# Side-chain substitutions in a nanobody against a forkhead-associated protein

The target is a forkhead-associated protein from Chloroflexus, or possibly one domain of it.

Target sequence: MSRELTLIGVSGSRTGQQIVVNRRSMVIGSARQCDIVLHDRQVLERHAEIVQALERWFVAPLDGSALVALNGQRISSRQRLQNGDLLSIGSATFKVADR

Starting nanobody (VHH): EVQLVESGGGLVQPGGSLRLSCAASGRTSSIDMMAWYRQAPGKGRELVAGILNSGSPRYADSVKGRFTISRDNAKNTLYLQMNSLRPEDTAVYYCVAVLRTPVGGSGAGSTVTEYWGQGTLVTVSS

Predicted structure:
């Protein structure tokens, strides 16, 4: 099991950058207090949360209006993240690397 | 802070059915996810089925179509309906609850803690 998850920017403000998720919970949003700060279009102040639990990684929107998509499909509830997934947070897209 | 008590295990013939229950008590309002794990003798623990907060249930491939996870929020009880049981389903079955508690201050994330029950033995044998 990995203790770290990496988000590789594919499009948006973090293109070409890597973000390491190394805590059991990290929040993504436009507020400066978020663990991962994104200013891309359609990113809410507290947009999404990545959680490590049950020996797995999950992502969930933190608000009903938060645009979060996995592999092009919008999600409304917590979903598992897997290696190779494309995760979209608002207008930004990341490739998920889990080891 | 959360206690989990499993029940419903026992001896059953191949092809039979059992329904496991997991009663949760304590700070149950903070429970974010619940799951069933199992551990066969000499093997590691494996996820059997999980139910995420407001999300769809998820199943291991080996039990898909045979097992159904469900949750009664009014009773704070998690269930696992096990049908078409096979000898390879023999294991101690554990209920697991994941609590997620938002944390203030400089961190925006949550404290995430996993609580495990004591387990209930399921034996599938002729």

The site spans strands and loops of the target, where hydrophobic Val51, Ala53, Leu54 and Phe58 lie among charged residues such as Arg24, Glu49 and Arg78. Numbering is sequential along each chain, not by an antibody scheme.

All structures and effects on binding here are computed, so treat them as plausible estimates rather than measurements. Each step modifies the incumbent, the best design so far.

## Step 1: Ser54→Ala

The Ser54→Ala variant's predicted affinity increases greatly, and it becomes the incumbent. In CDR2, the serine only grazes target Ser77, and alanine has no lasting contact. Elsewhere, binder Arg45 gains a salt bridge to target Glu55, and the backbone of binder Leu52 gains a hydrogen bond to target Arg78. The benefit may be indirect, through how the loop settles.

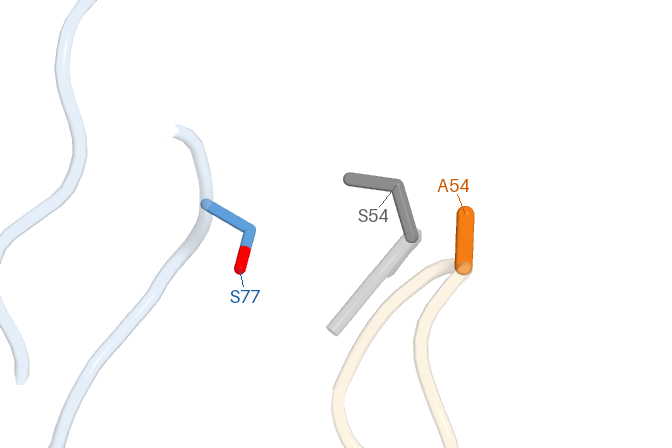
Ser54→Ala beside target Ser77, with the old side chain gray, the new one orange and target residues blue. The close-ups each come from a single predicted structure, whose polar contacts are dashed; a bond that most other predictions lack is treated as absent in the text.

## Step 2: Asp32→Ser and Gly109→Tyr

Compared with the incumbent, Asp32→Ser with Gly109→Tyr produces much looser predicted binding. In the incumbent, Asp32 of CDR1 forms a salt bridge with target Arg78, and the backbone of Gly109 in CDR3 hydrogen-bonds to target Asp35. The variant cannot be placed reliably. Lost charge pairing or crowding by tyrosine could be responsible, but this step cannot separate them.

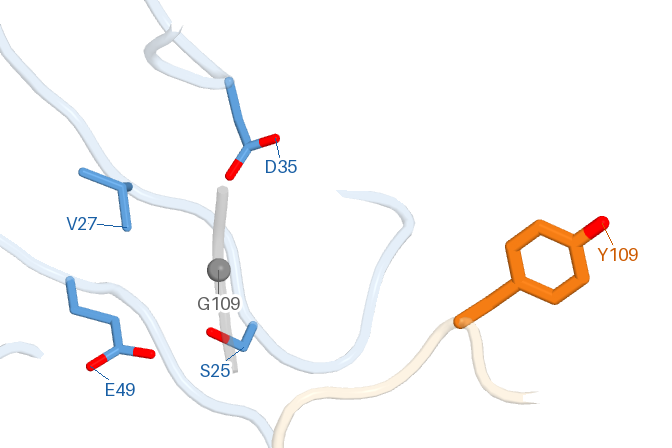
Gly109→Tyr overlaid on the incumbent's pose, near target Ser25, Val27, Asp35 and Glu49.

## Step 3: Arg100→Ser

Once Arg100→Ser is made, the modelled interaction is severely undermined. This CDR3 arginine pairs with target Glu49, although it also lies near the like charge of target Arg78. The serine variant has no dependable pose. Serine removes both charge and bulk, and may simply be too small to reach the target.

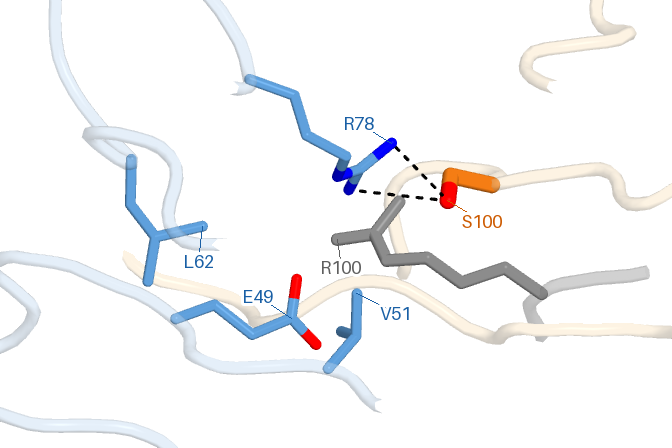
Arg100→Ser among target Glu49, Val51, Leu62 and Arg78.

## Step 4: Ala108→Arg and Val112→Asp

With Ala108→Arg and Val112→Asp, both in CDR3, predicted affinity falls sharply. Ala108 only brushes the target, whereas Val112 rests against target Arg24 and Val51 and makes a backbone hydrogen bond to that arginine. No trustworthy pose emerges. Aspartate may be costly to bury against valine, or the new arginine may be repelled by target Arg46.

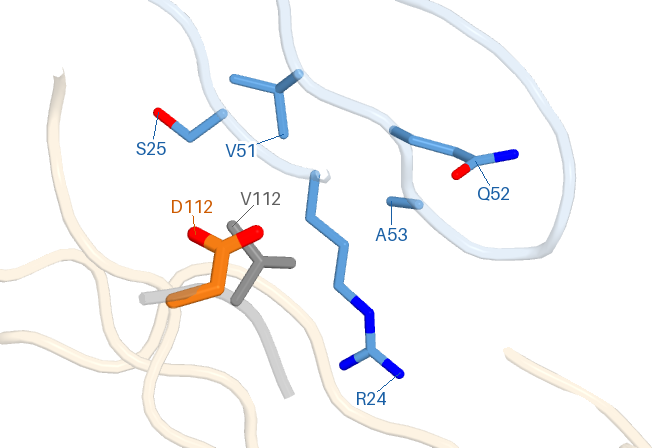
Val112→Asp near target Arg24, Ser25, Val51, Gln52 and Ala53.

## Step 5: Arg58→Tyr and Gly109→His

Arg58→Tyr with Gly109→His produces looser computed binding than the incumbent. In CDR2, Arg58 skims target Gln79, while tyrosine lies against target Arg56, Phe58 and Arg80. Histidine keeps a hydrogen bond to target Asp35 and adds bonds to target Arg23 and the Ser25 backbone.

However, the contacts gained in step 1 disappear. Local gains may come at the expense of the wider fit, though neither substitution can be blamed alone.

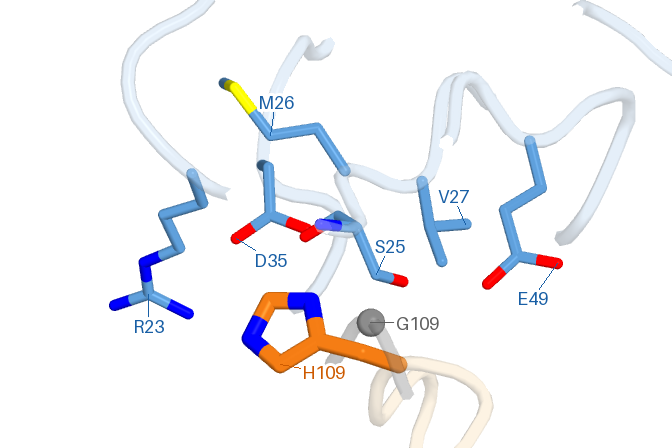
Gly109→His with target residues including Arg23, Ser25 and Asp35.

## Step 6: Glu114→Ser

Once Glu114→Ser is made, the predicted interaction is greatly weakened. The CDR3 glutamate forms a salt bridge with target Arg24, leans on target Ala53 and hydrogen-bonds to the backbone of target Leu54. With serine, the nanobody's placement is uncertain. A short, neutral side chain probably cannot replace an acid beside that arginine.

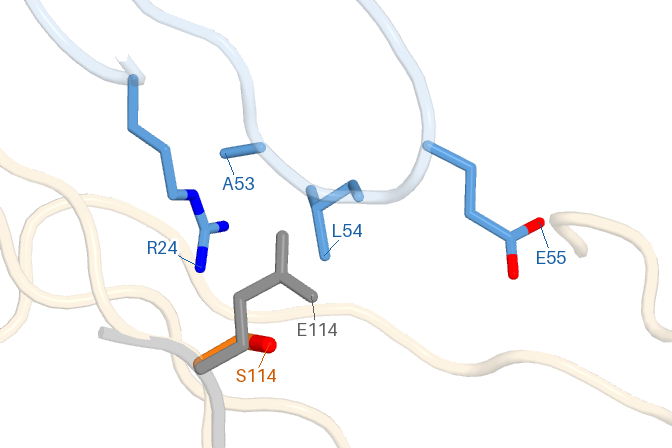
Glu114→Ser overlaid on the incumbent's pose, near target Arg24, Ala53, Leu54 and Glu55.

## Step 7: Asp32→Asn and Ser110→Tyr

The expected affinity of the variant carrying Asp32→Asn and Ser110→Tyr drops steeply. Asparagine removes the charge that pairs with target Arg78. Ser110 in CDR3 hydrogen-bonds through its backbone to target Ser25 and Glu49, and through its side chain to that glutamate. A rigid ring might disrupt this arrangement, but with paired substitutions and no reliable pose, the cause stays open.

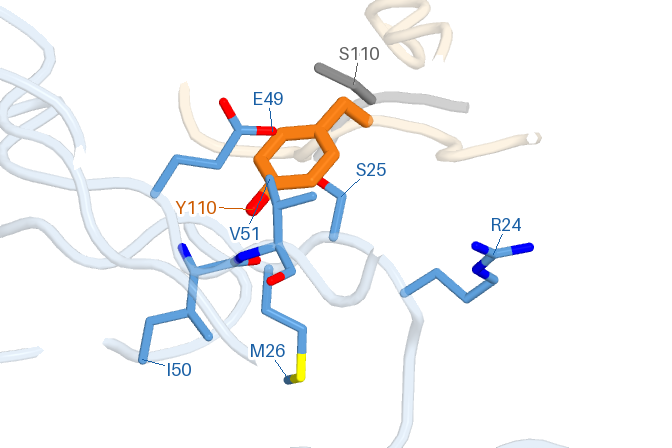
Ser110→Tyr overlaid on the incumbent's pose, with target residues including Ser25, Glu49 and Val51.

## Step 8: Arg58→Phe

Arg58→Phe produces tighter predicted binding and joins Ala54 in the incumbent. Arginine's glancing contact with target Gln79 gives way to packing against the target's own Phe58. Binder Asp32 and Leu52 gain packing against target Arg78 while binder Met33 loses it, and binder Tyr37 loses its contacts with target Leu54. Pairing hydrophobic rings plausibly outweighs these losses. The similar tyrosine of step 5 may have been held back by its hydroxyl or by the accompanying histidine.

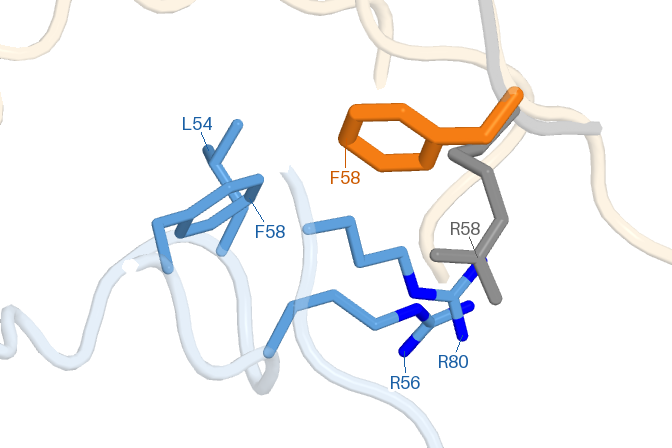
Arg58→Phe near target Leu54, Arg56, Phe58 and Arg80, with the previous binder overlaid on the new pose.

## Step 9: Ser106→Pro

After Ser106→Pro, the modelled interaction is preserved, and the incumbent stays. Either residue at this CDR3 position only brushes target Gln33 and Arg46, so proline's stiffer backbone seems to offer little.

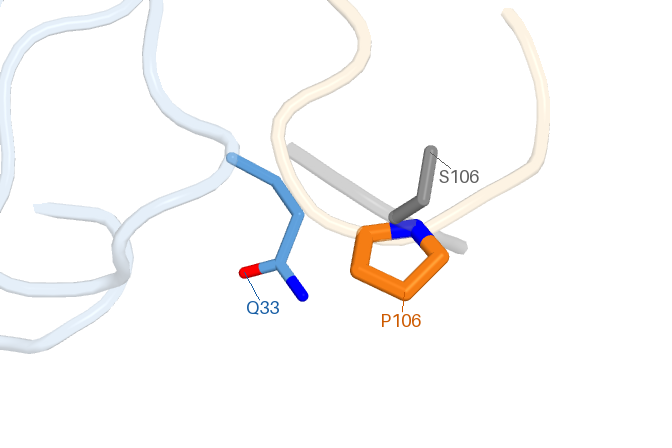
Ser106→Pro beside target Gln33.

## Step 10: Leu52→Val

The Leu52→Val variant's predicted affinity is maintained. Both side chains at this CDR2 position nestle against target Phe58 and Arg78, suggesting that a smaller hydrophobic residue does the same job. Leucine is retained.

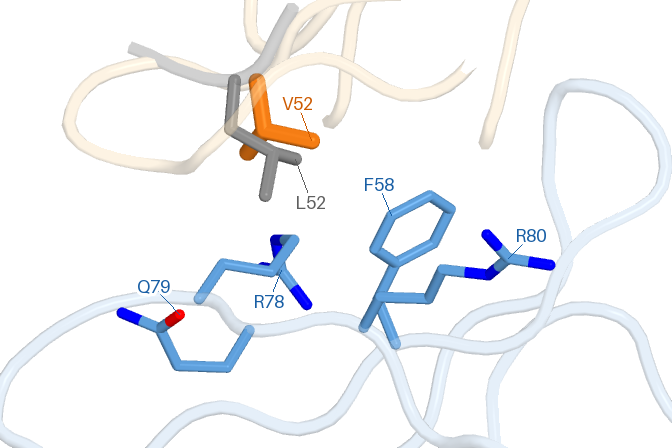
Leu52→Val near target Phe58, Arg78, Gln79 and Arg80.

## Step 11: Ser110→Arg

Ser110→Arg produces computed binding about equal to the incumbent's and is not adopted. Arginine keeps the backbone hydrogen bond to target Ser25 and replaces serine's bonds to target Glu49 with packing and a salt bridge. It also approaches target Arg46, so repulsion may cancel the attraction.

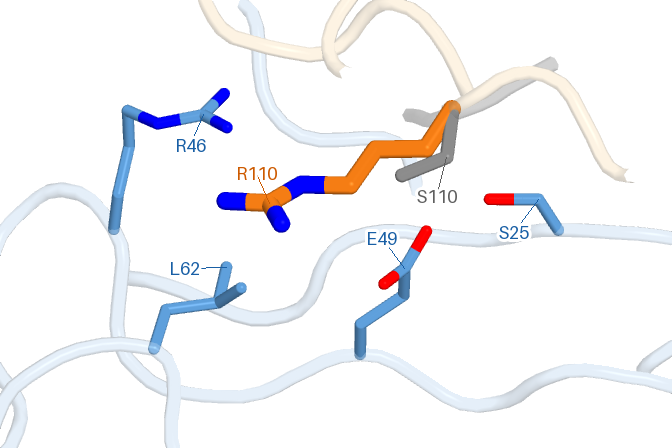
Ser110→Arg among target Ser25, Arg46, Glu49 and Leu62.

## Step 12: Met34→Val

Once Met34→Val is made, the predicted interaction is weakened, so methionine stays. Both residues at this CDR1 position make only marginal contact with target Leu54, which does not explain the loss. An effect on the nanobody's internal packing is possible.

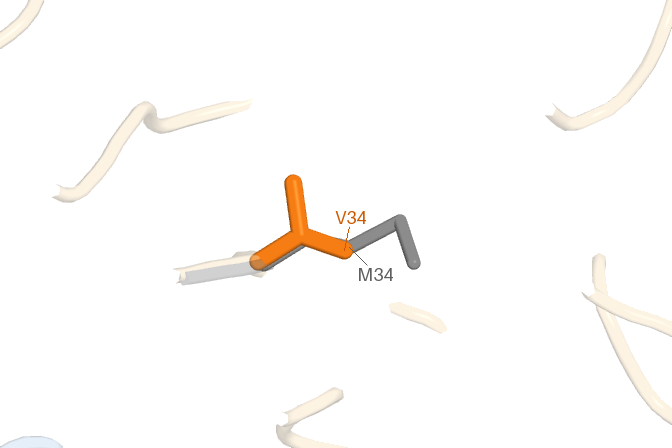
Met34→Val, with no target residue close enough to draw.

## Step 13: Arg100→Leu and Glu114→Asp

With Arg100→Leu and Glu114→Asp, predicted affinity increases, and both pass into the incumbent. Leucine gives up the salt bridge to target Glu49, but packs against target Val51 and removes a positive charge near target Arg78. Aspartate keeps the salt bridge to target Arg24 while losing the hydrogen bond to the target's Leu54 backbone.

Neither substitution can take the credit alone. Still, the Glu49 salt bridge appears dispensable here, which suggests that serine in step 3 lacked the bulk to compensate for losing it.

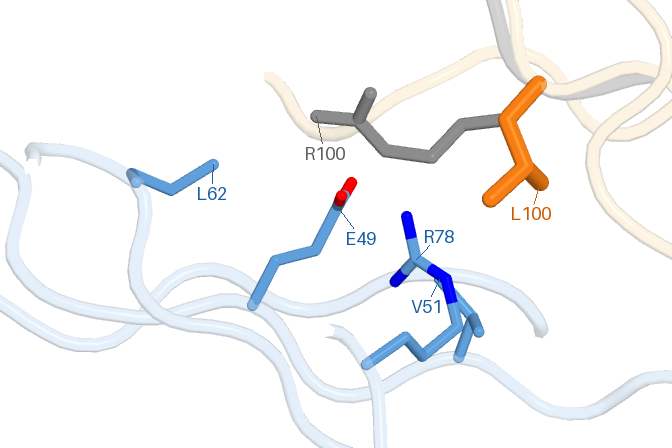
Arg100→Leu among target Glu49, Val51, Leu62 and Arg78.

## Step 14: Ser56→Thr

Ser56→Thr produces equivalent predicted binding, leaving the incumbent in place. At this CDR2 position, serine and threonine alike scarcely reach target Gln79, and the added methyl group finds no new partner.

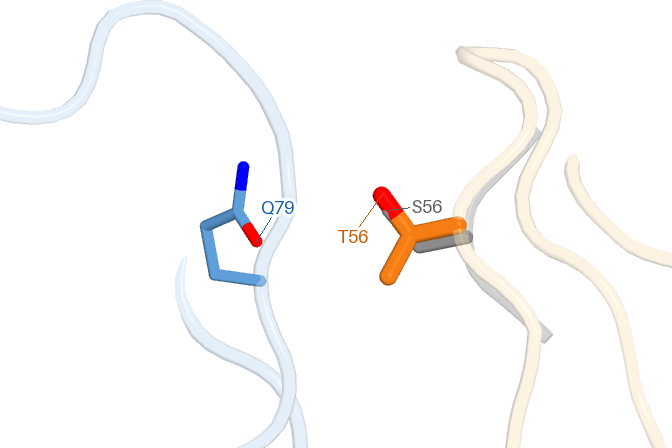
Ser56→Thr beside target Gln79.

## Step 15: Ser106→Pro and Thr111→Leu

Once Ser106→Pro and Thr111→Leu are made in CDR3, the modelled interaction remains much as in the incumbent. Position 106 now rests against target Gln33 as either serine or proline, while neither residue at 111 engages the target consistently. Neither substitution is carried forward.

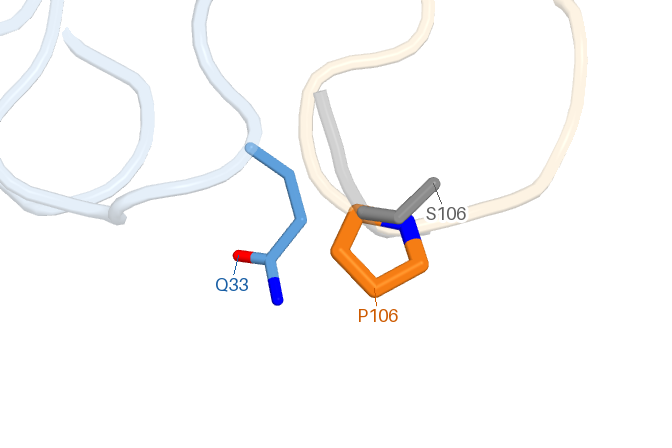
Ser106→Pro next to target Gln33.

## Step 16: Asp32→Ser

The Asp32→Ser variant's expected affinity holds about level, and aspartate is kept. Packing and a salt bridge with target Arg78 give way to a hydrogen bond, which apparently suffices. This points toward Gly109→Tyr as the problem in step 2, although the incumbent has changed since then.

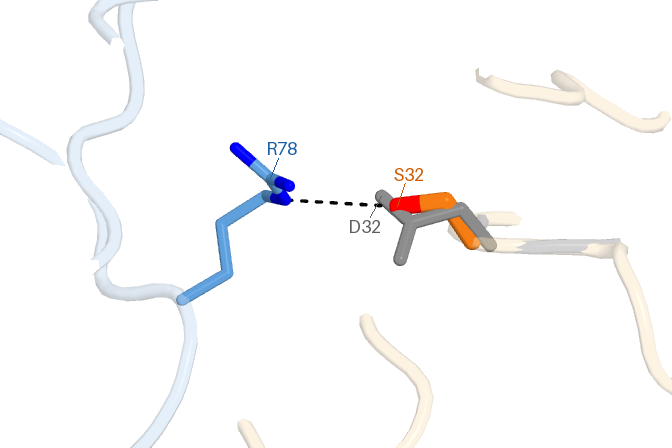
Asp32→Ser beside target Arg78.

## Step 17: Tyr59→Glu

Compared with the incumbent, Tyr59→Glu produces similar predicted binding and is not taken up. The CDR2 tyrosine lightly touches target Arg56, and glutamate makes no persistent contact. Placing an acid near an arginine does not guarantee a salt bridge.

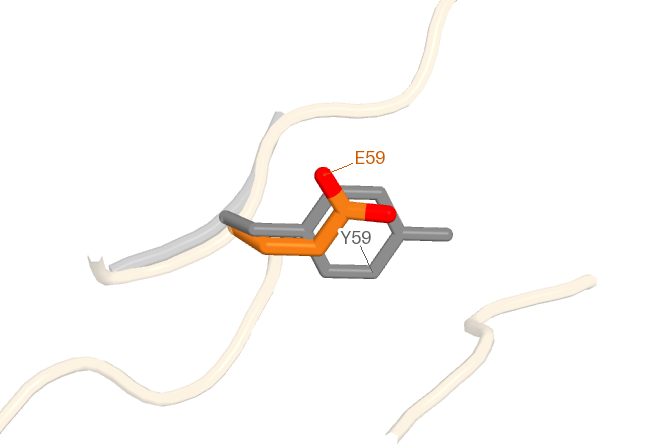
Tyr59→Glu, with no target residue near enough to show.

## The best design and what this target favors

The best design carries Ser54→Ala, Arg58→Phe, Arg100→Leu and Glu114→Asp, and is predicted to bind far better than the starting nanobody, with a confidently modelled interface.

Its sequence: EVQLVESGGGLVQPGGSLRLSCAASGRTSSIDMMAWYRQAPGKGRELVAGILNAGSPFYADSVKGRFTISRDNAKNTLYLQMNSLRPEDTAVYYCVAVLLTPVGGSGAGSTVTDYWGQGTLVTVSS

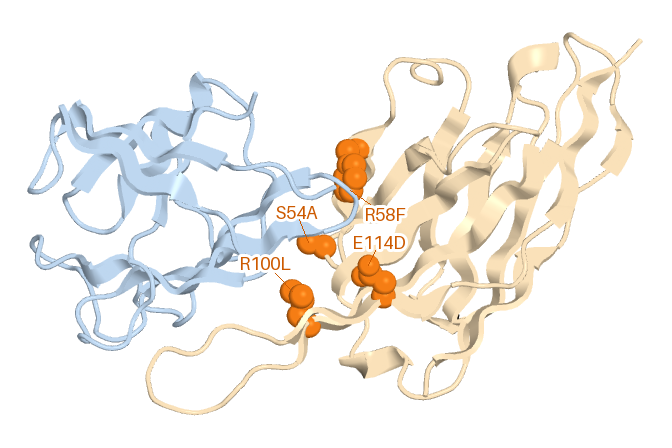
The whole final complex, with the target pale blue, the binder pale orange and side chains that differ from the start as orange spheres.

The predictions favor hydrophobic cover for the target's nonpolar patch. Binder Met33, Ala35, Tyr37 and Val98 gather around target Leu54, binder Leu52 and Phe58 meet target Phe58, and binder Leu100 covers target Val51. In the binder, position 58 does well with phenylalanine, 52 accepts leucine or valine, and 54 strongly prefers alanine to serine despite making no steady contact.

Around this patch, they favor polar partners: an acid at binder position 114 for target Arg24, and aspartate or serine at binder position 32 for target Arg78. CDR3 also contributes backbone hydrogen bonds, from Gly105 and Ala108 to target Arg46 and from Ser110 to target Ser25 and Glu49. The substitutions tried at binder positions 56, 59, 106 and 111 make little predicted difference.

The predictions argue against serine at binder position 100 or 114 and valine at 34. They also cast doubt on rings at 109 or 110, arginine at 108 and aspartate at 112, though these appear only in paired substitutions.